Changing a minibinder against an AraC effector-binding domain-containing protein

Our target is an AraC effector-binding domain-containing protein from Bacillota, with this sequence: MKIEEFKNVTMIYMRHVGEYGLKNKELMETFKQFLKDNHLLNDQSVILGIALDNPQITPVHQLRYDVGLIVDENENNILPSRLIADGKYVIFEVPHTAQGVQNFWIQLPKLAEDLSIDEKKPIIERYTMNKIKNHLCEFCIPVK

The minibinder we start from is this: SPEKFVEKLLSEPEMREALKQLIEAGNEEKVKLYLRLWAKYAGENVSEEEIQEIYEVAKKAFQ

Folding the sequences together gives this model.
Amino acid sequence: MKIEEFKNVTMIYMRHVGEYGLKNKELMETFKQFLKDNHLLNDQSVILGIALDNPQITPVHQLRYDVGLIVDENENNILPSRLIADGKYVIFEVPHTAQGVQNFWIQLPKLAEDLSIDEKKPIIERYTMNKIKNHLCEFCIPVK
Amino acid sequence: SPEKFVEKLLSEPEMREALKQLIEAGNEEKVKLYLRLWAKYAGENVSEEEIQEIYEVAKKAFQ
């Protein structure tokens, strides 16, 4: 079990408000293409996907999903920036496939039994170039 | 229409504030690139003339 501490992590981002699903995928693909077209991607790039709300509780038209690129501070970027919540995160690697991602969410209740999840912070999907080359991606689970 | 595009973009408070900050920074090219990005996400094939119109509407919203 790997733990990382996030401190002063800034991302430039886009946000979708509404039903999770196809629109979240379209947001991520549009965002990644934009980064590519504007030469913002390199071997050190870290891309995030963040579901900010719980669809079991939050009305569908208020659900928020962010896609972002980690940057060094508030540079003069084309996109707006925000901070990622500081704190400790438990890192889980999964296969970078639809099934690997789905299996994470299915397993989350069992994983949570042994974790002090900080429910005030979102679970973060993290995509680094190195992990992607090895067919992996990460979930960062905020803990107390 | 340019007005409806801007209205939808401004309907979410964080997107409204982000656009405001970009406009206040004064870089027209950067604001237009942001607007093209959202148009692409919306599935709209907008011309440069249409982007100019959207830009003028967006600026007026924050004057």

Every structure here, and every judgment of whether a change raises, lowers or preserves binding, is computed rather than measured.

We begin with Y34F, and following this change the complex is predicted to be far less stable. Tyr34, on the binder's third helix, rests against the target's Leu79. Phenylalanine removes only the hydroxyl, yet the mutant cannot be placed reliably on the target. That contact alone doesn't explain the loss, and the starting sequence remains our working design.

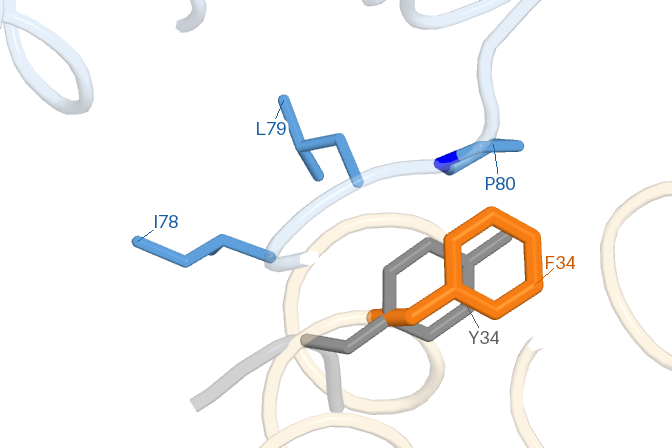
Here is Y34F beside target Ile78, Leu79 and Pro80, with the old side chain in gray, the new one in orange and target residues in blue. Throughout, dashed lines are the polar contacts of just the one model drawn; the text follows the consensus of the predictions, so the two can differ.

For E14A, the predicted effect on binding is a large decrease. Glu14, on the binder's second helix, forms a salt bridge with the target's Arg15. Alanine cannot pair with that charge, and no convincing bound arrangement emerges, so the design may depend on the bridge at this stage.

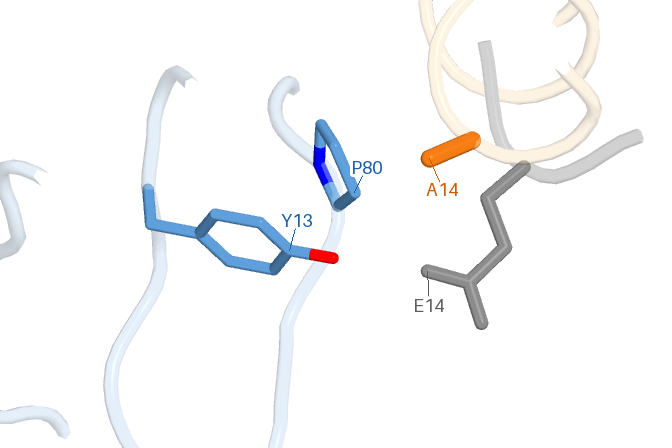
This is E14A near target Tyr13 and Pro80, with the old binder laid onto the new pose.

If the binder is given W38F, it is expected to bind much worse. Its Trp38, on the third helix, lies against Met14 and Arg15 in a target strand. With the smaller ring, the binder's position becomes uncertain, perhaps because covering that strand takes the breadth of tryptophan.

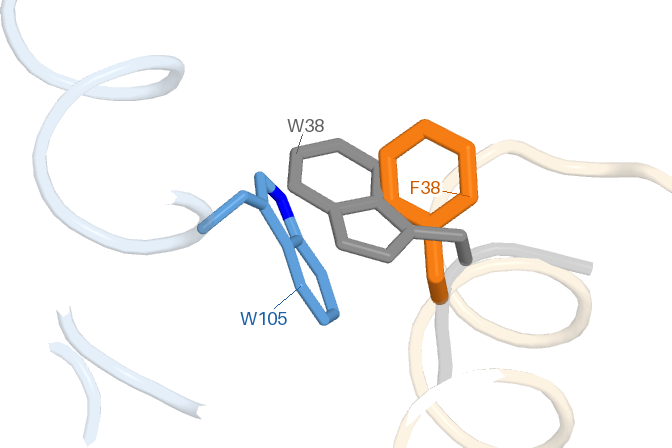
W38F appears with target Trp105, the old binder superimposed on the new pose.

Following E12W, the modelled complex is far less stable. Glu12 sits in a binder loop and touches the target's Val17. Tryptophan might seem a natural partner for valine, but the mutant finds no dependable fit. The loop may be unable to accommodate the bulk or spare the charge.

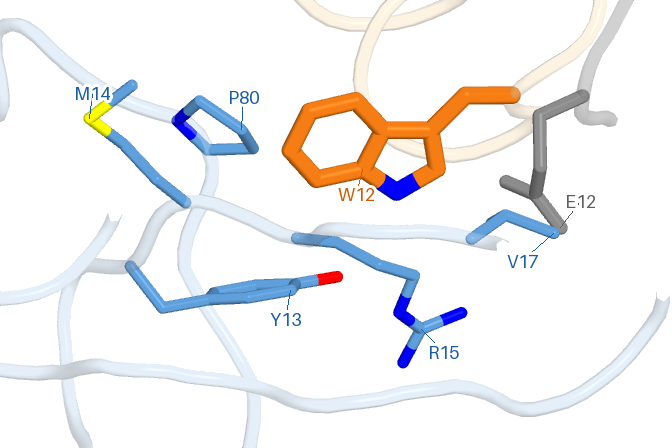
We see E12W among target Tyr13, Met14, Arg15, Val17 and Pro80.

For E14D, the computed effect on binding is an increase. The binder's Asp14 keeps the salt bridge to target Arg15, settles against that residue and adds a bridge to target Arg64. Elsewhere, binder Met15 meets target Arg15, binder Lys40 pairs with target Asp37, and binder Tyr41 reaches target Met14. The shorter acid may let the two surfaces sit closer. This mutant becomes the working design.

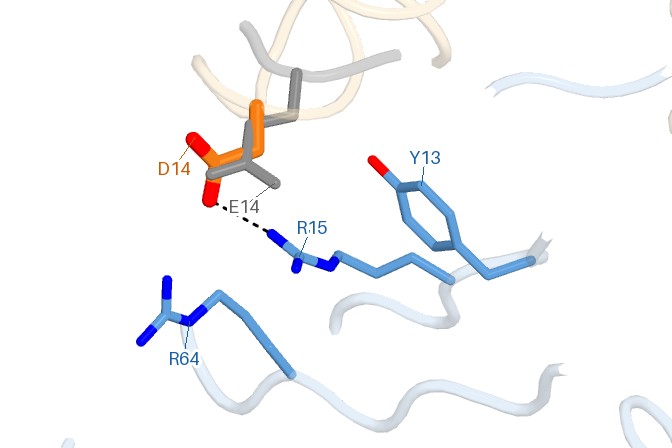
E14D is shown with target Tyr13, Arg15 and Arg64.

If we now give the binder Y41L, it is predicted to bind much worse. Tyr41, on its third helix, touches the target's Met14, Glu26, Leu27 and Thr30, and hydrogen bonds to target His16 and the backbone of Lys23. Leucine retains only Leu27 and Thr30, and binder Leu37 also loses target Leu79. The site seems to need the reach of the ring, and possibly its hydroxyl, so tyrosine stays.

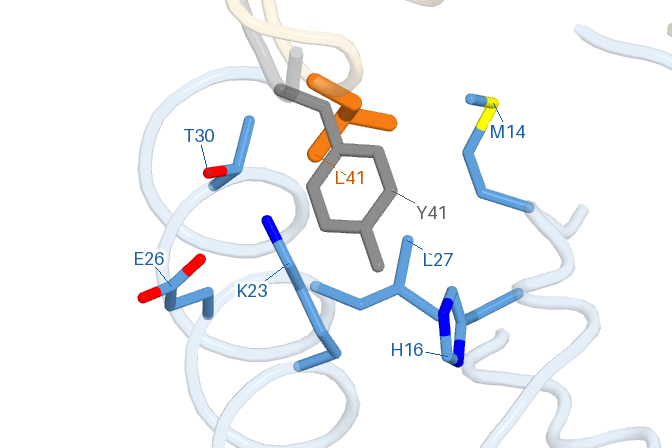
Around Y41L are target Met14, His16, Lys23, Glu26, Leu27 and Thr30.

Following M15F, the complex is predicted to be more stable. On the binder's second helix, Met15 touches only target Arg15, whereas Phe15 spreads across target Tyr13, Met14, Arg15 and Pro80. Binder Asp14 switches partners, giving up Arg15 and Arg64 to lie against Tyr13 and Pro80 and hydrogen bond to Tyr13. The broader aromatic packing apparently outweighs the lost salt bridges, and we carry M15F forward with E14D.

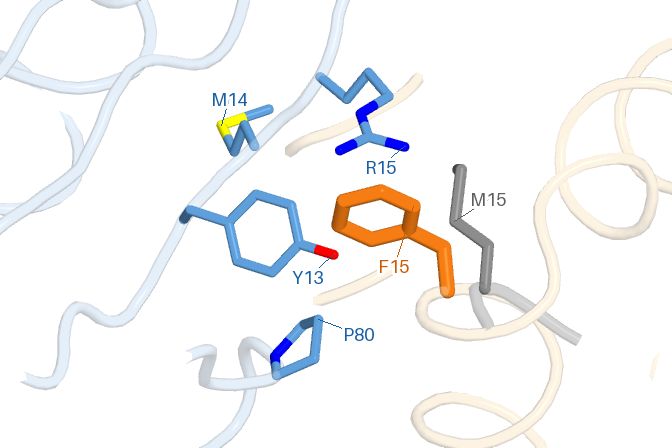
This overlay of the old binder on the new pose shows M15F with target Tyr13, Met14, Arg15 and Pro80.

For L33M, the predicted difference in binding is essentially none. Leu33, on the binder's third helix, contacts the target's Phe34 and Ile78, while methionine holds only Ile78. Another long, nonpolar side chain seems adequate here, but the working design keeps leucine.

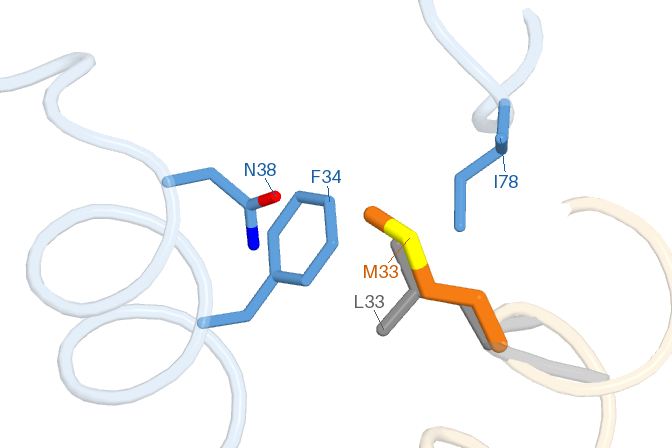
Here L33M is drawn with target Phe34, Asn38 and Ile78.

Given Q21N, the binder is expected to bind about as well as before. Neither glutamine nor asparagine at this second-helix position makes lasting contact with the target. Binder Tyr34 picks up a contact with target Leu79, to no evident benefit, and we leave the change behind.

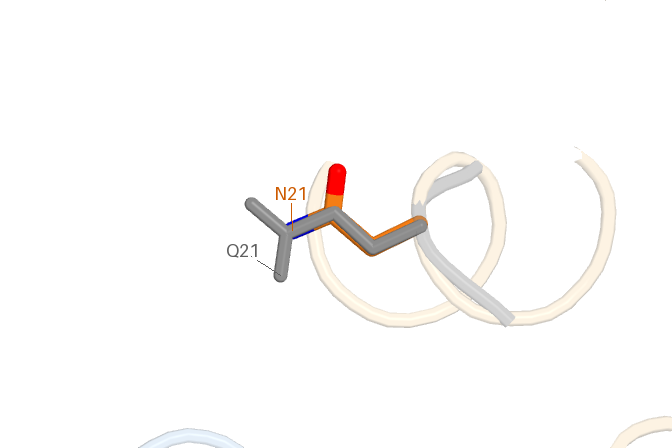
Q21N is shown with no target residue near enough to draw.

Following P2A, the computed complex is far less stable. Pro2, on the binder's first helix, has no persistent target contact, yet the alanine mutant has no well-defined place on the target. The contacts don't explain this, although proline may help shape the start of the helix. We keep Pro2.

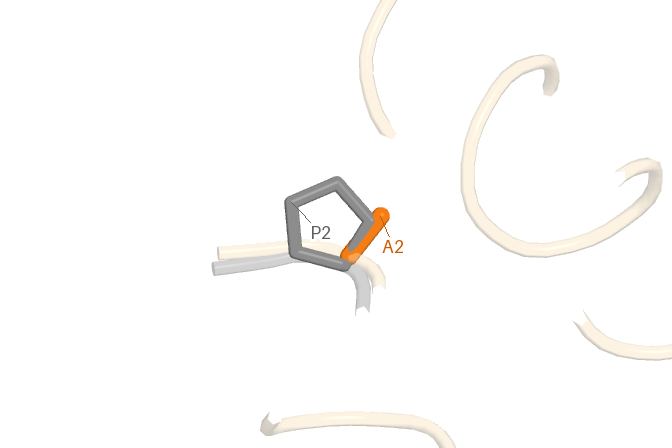
P2A is shown with the old binder laid onto the new pose and no target residue close enough to include.

For Y34F, now tried alongside Asp14 and Phe15, the prediction is again a large drop in binding. In this working design, binder Tyr34 leans on target Ile78, and with phenylalanine the docking becomes unreliable. The same result in two backgrounds suggests that the hydroxyl matters, though we see no hydrogen bond from it to the target.

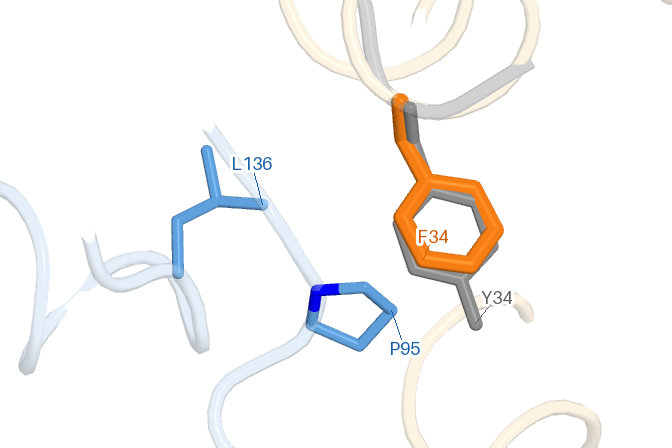
Y34F appears beside target Pro95 and Leu136, with the old binder overlaid on the new pose.

If the binder is given D14G/A42D, it is predicted to bind better. Binder Asp14 has been contacting target Tyr13 and Pro80, while Gly14 only grazes target Arg15 and Val17. On the binder's third helix, Ala42 brushes target Lys23, and Asp42 has no steady partner. Around them, binder Pro13 gains target Val17, binder Leu22 gains target Pro80, and binder Phe15 trades target Tyr13 for Leu27. Binder Glu12 loses target Val17 and a salt bridge to Arg15.

The interface seems to resettle around nonpolar contacts, but we cannot credit either change alone. An acid at binder position 14 is evidently dispensable in this setting, despite the earlier alanine result. Both changes enter the working design.

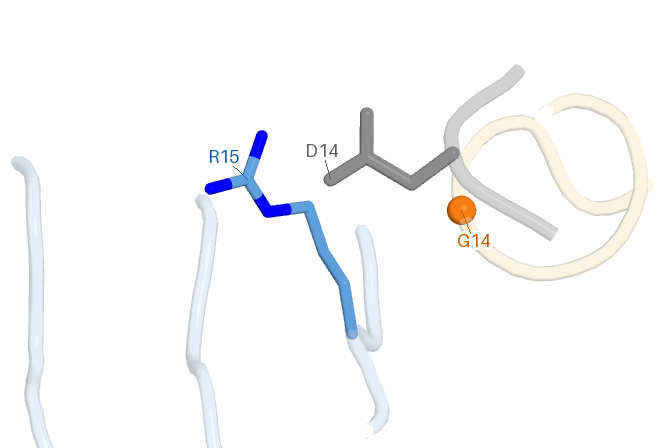
The D14G change is drawn with target Arg15, the old binder laid onto the new pose.

Following A18L, the complex is expected to be far less stable. Ala18, on the binder's second helix, sits against the target's Pro80, and the leucine mutant yields no trustworthy complex. Probably there is room for a methyl group here and little more, so alanine stays.

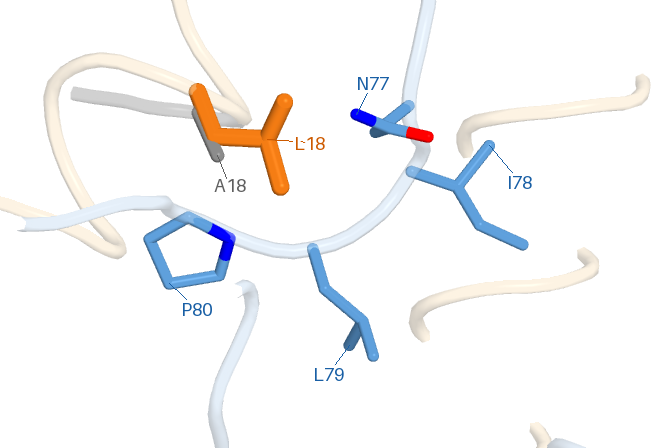
We see A18L with target Asn77, Ile78, Leu79 and Pro80, the old binder superimposed on the new pose.

For Y41D, the modelled effect on binding is a steep decrease. Binder Tyr41 lies along Glu26, Leu27 and Thr30 of a target helix. With aspartate, the binder docks differently and this residue meets target Thr97. A short acid presumably cannot replace the ring's packing, and Glu26 may repel it. We retain tyrosine.

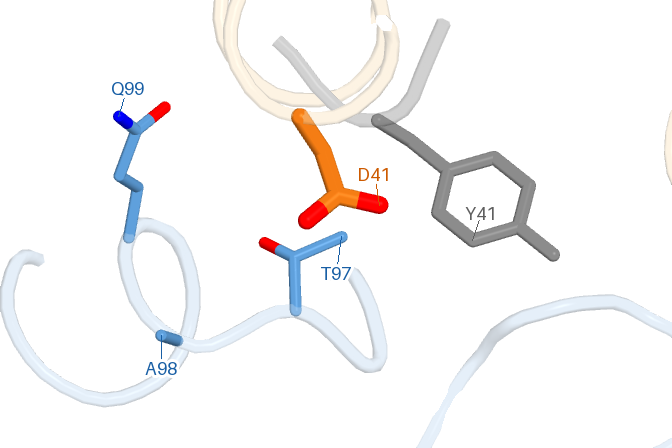
Y41D is shown with target Thr97, Ala98 and Gln99, the old binder overlaid on the new pose.

With L33T, the binder is predicted to bind worse. Its Thr33 touches the same target residues as Leu33, namely Phe34 and Ile78, so the partners alone don't explain the decline. Since methionine is tolerated, I would infer that threonine is too small or too polar, or suits the helix less well. Leucine remains.

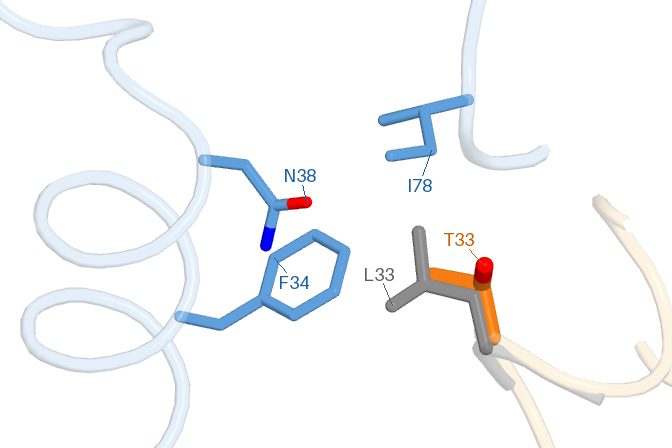
This is L33T beside target Phe34, Asn38 and Ile78.

Following L37Y, the predicted complex is far less stable. Leu37, on the binder's third helix, nestles against the target's Met14 and Phe34. With tyrosine there is no credible placement, which suggests that a large ring with a polar tip fits poorly there. We set this mutant aside.

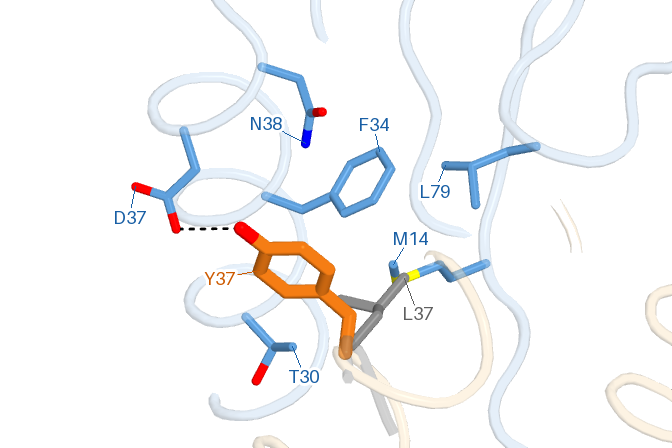
Around L37Y are target Met14, Thr30, Phe34, Asp37, Asn38 and Leu79.

Our best design therefore differs from the start by E14G/M15F/A42D. It is predicted to bind far better, and its interface is modelled with confidence. Here is its sequence: SPEKFVEKLLSEPGFREALKQLIEAGNEEKVKLYLRLWAKYDGENVSEEEIQEIYEVAKKAFQ

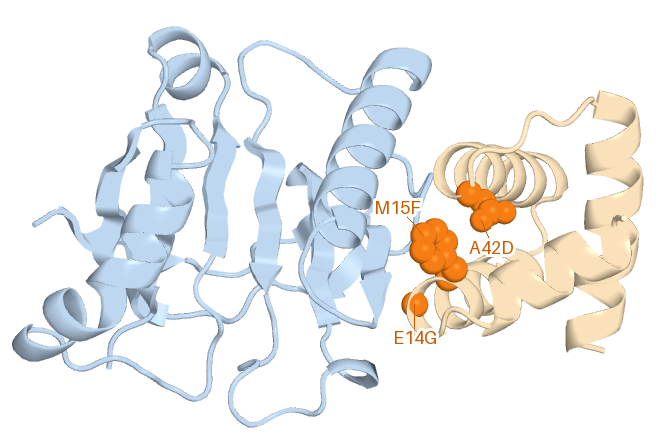
The whole final complex has the target in pale blue, the binder in pale orange and the side chains that differ from the start as orange spheres.

So what does this target want? The predictions favor a largely nonpolar face built from two binder helices. On the second helix, they favor an aromatic Phe15 against target Met14 and Leu27, and a small Ala18 against target Pro80. Binder Gln21 and Leu22 also meet that proline, while binder Pro13 covers target Val17.

On the third helix, they favor a long, nonpolar residue at position 33 by target Phe34 and Ile78, leucine at 37 against target Met14 and Phe34, tyrosine at 34 against target Leu79, and tyrosine at 41 along target Glu26, Leu27 and Thr30. Binder Lys30 hydrogen bonds to the backbone of target Asn77, and binder Lys40 pairs with target Asp37, though no mutant tests either lysine.

The predictions argue against enlarging binder positions 12, 18 and 37, shrinking Trp38 or Tyr41, putting threonine at 33, or removing the Tyr34 hydroxyl. They also favor keeping Pro2, despite its lack of steady target contact. Binder position 14 depends on its surroundings: an acid is favored at the start, while glycine does well in the company of Phe15 and Asp42.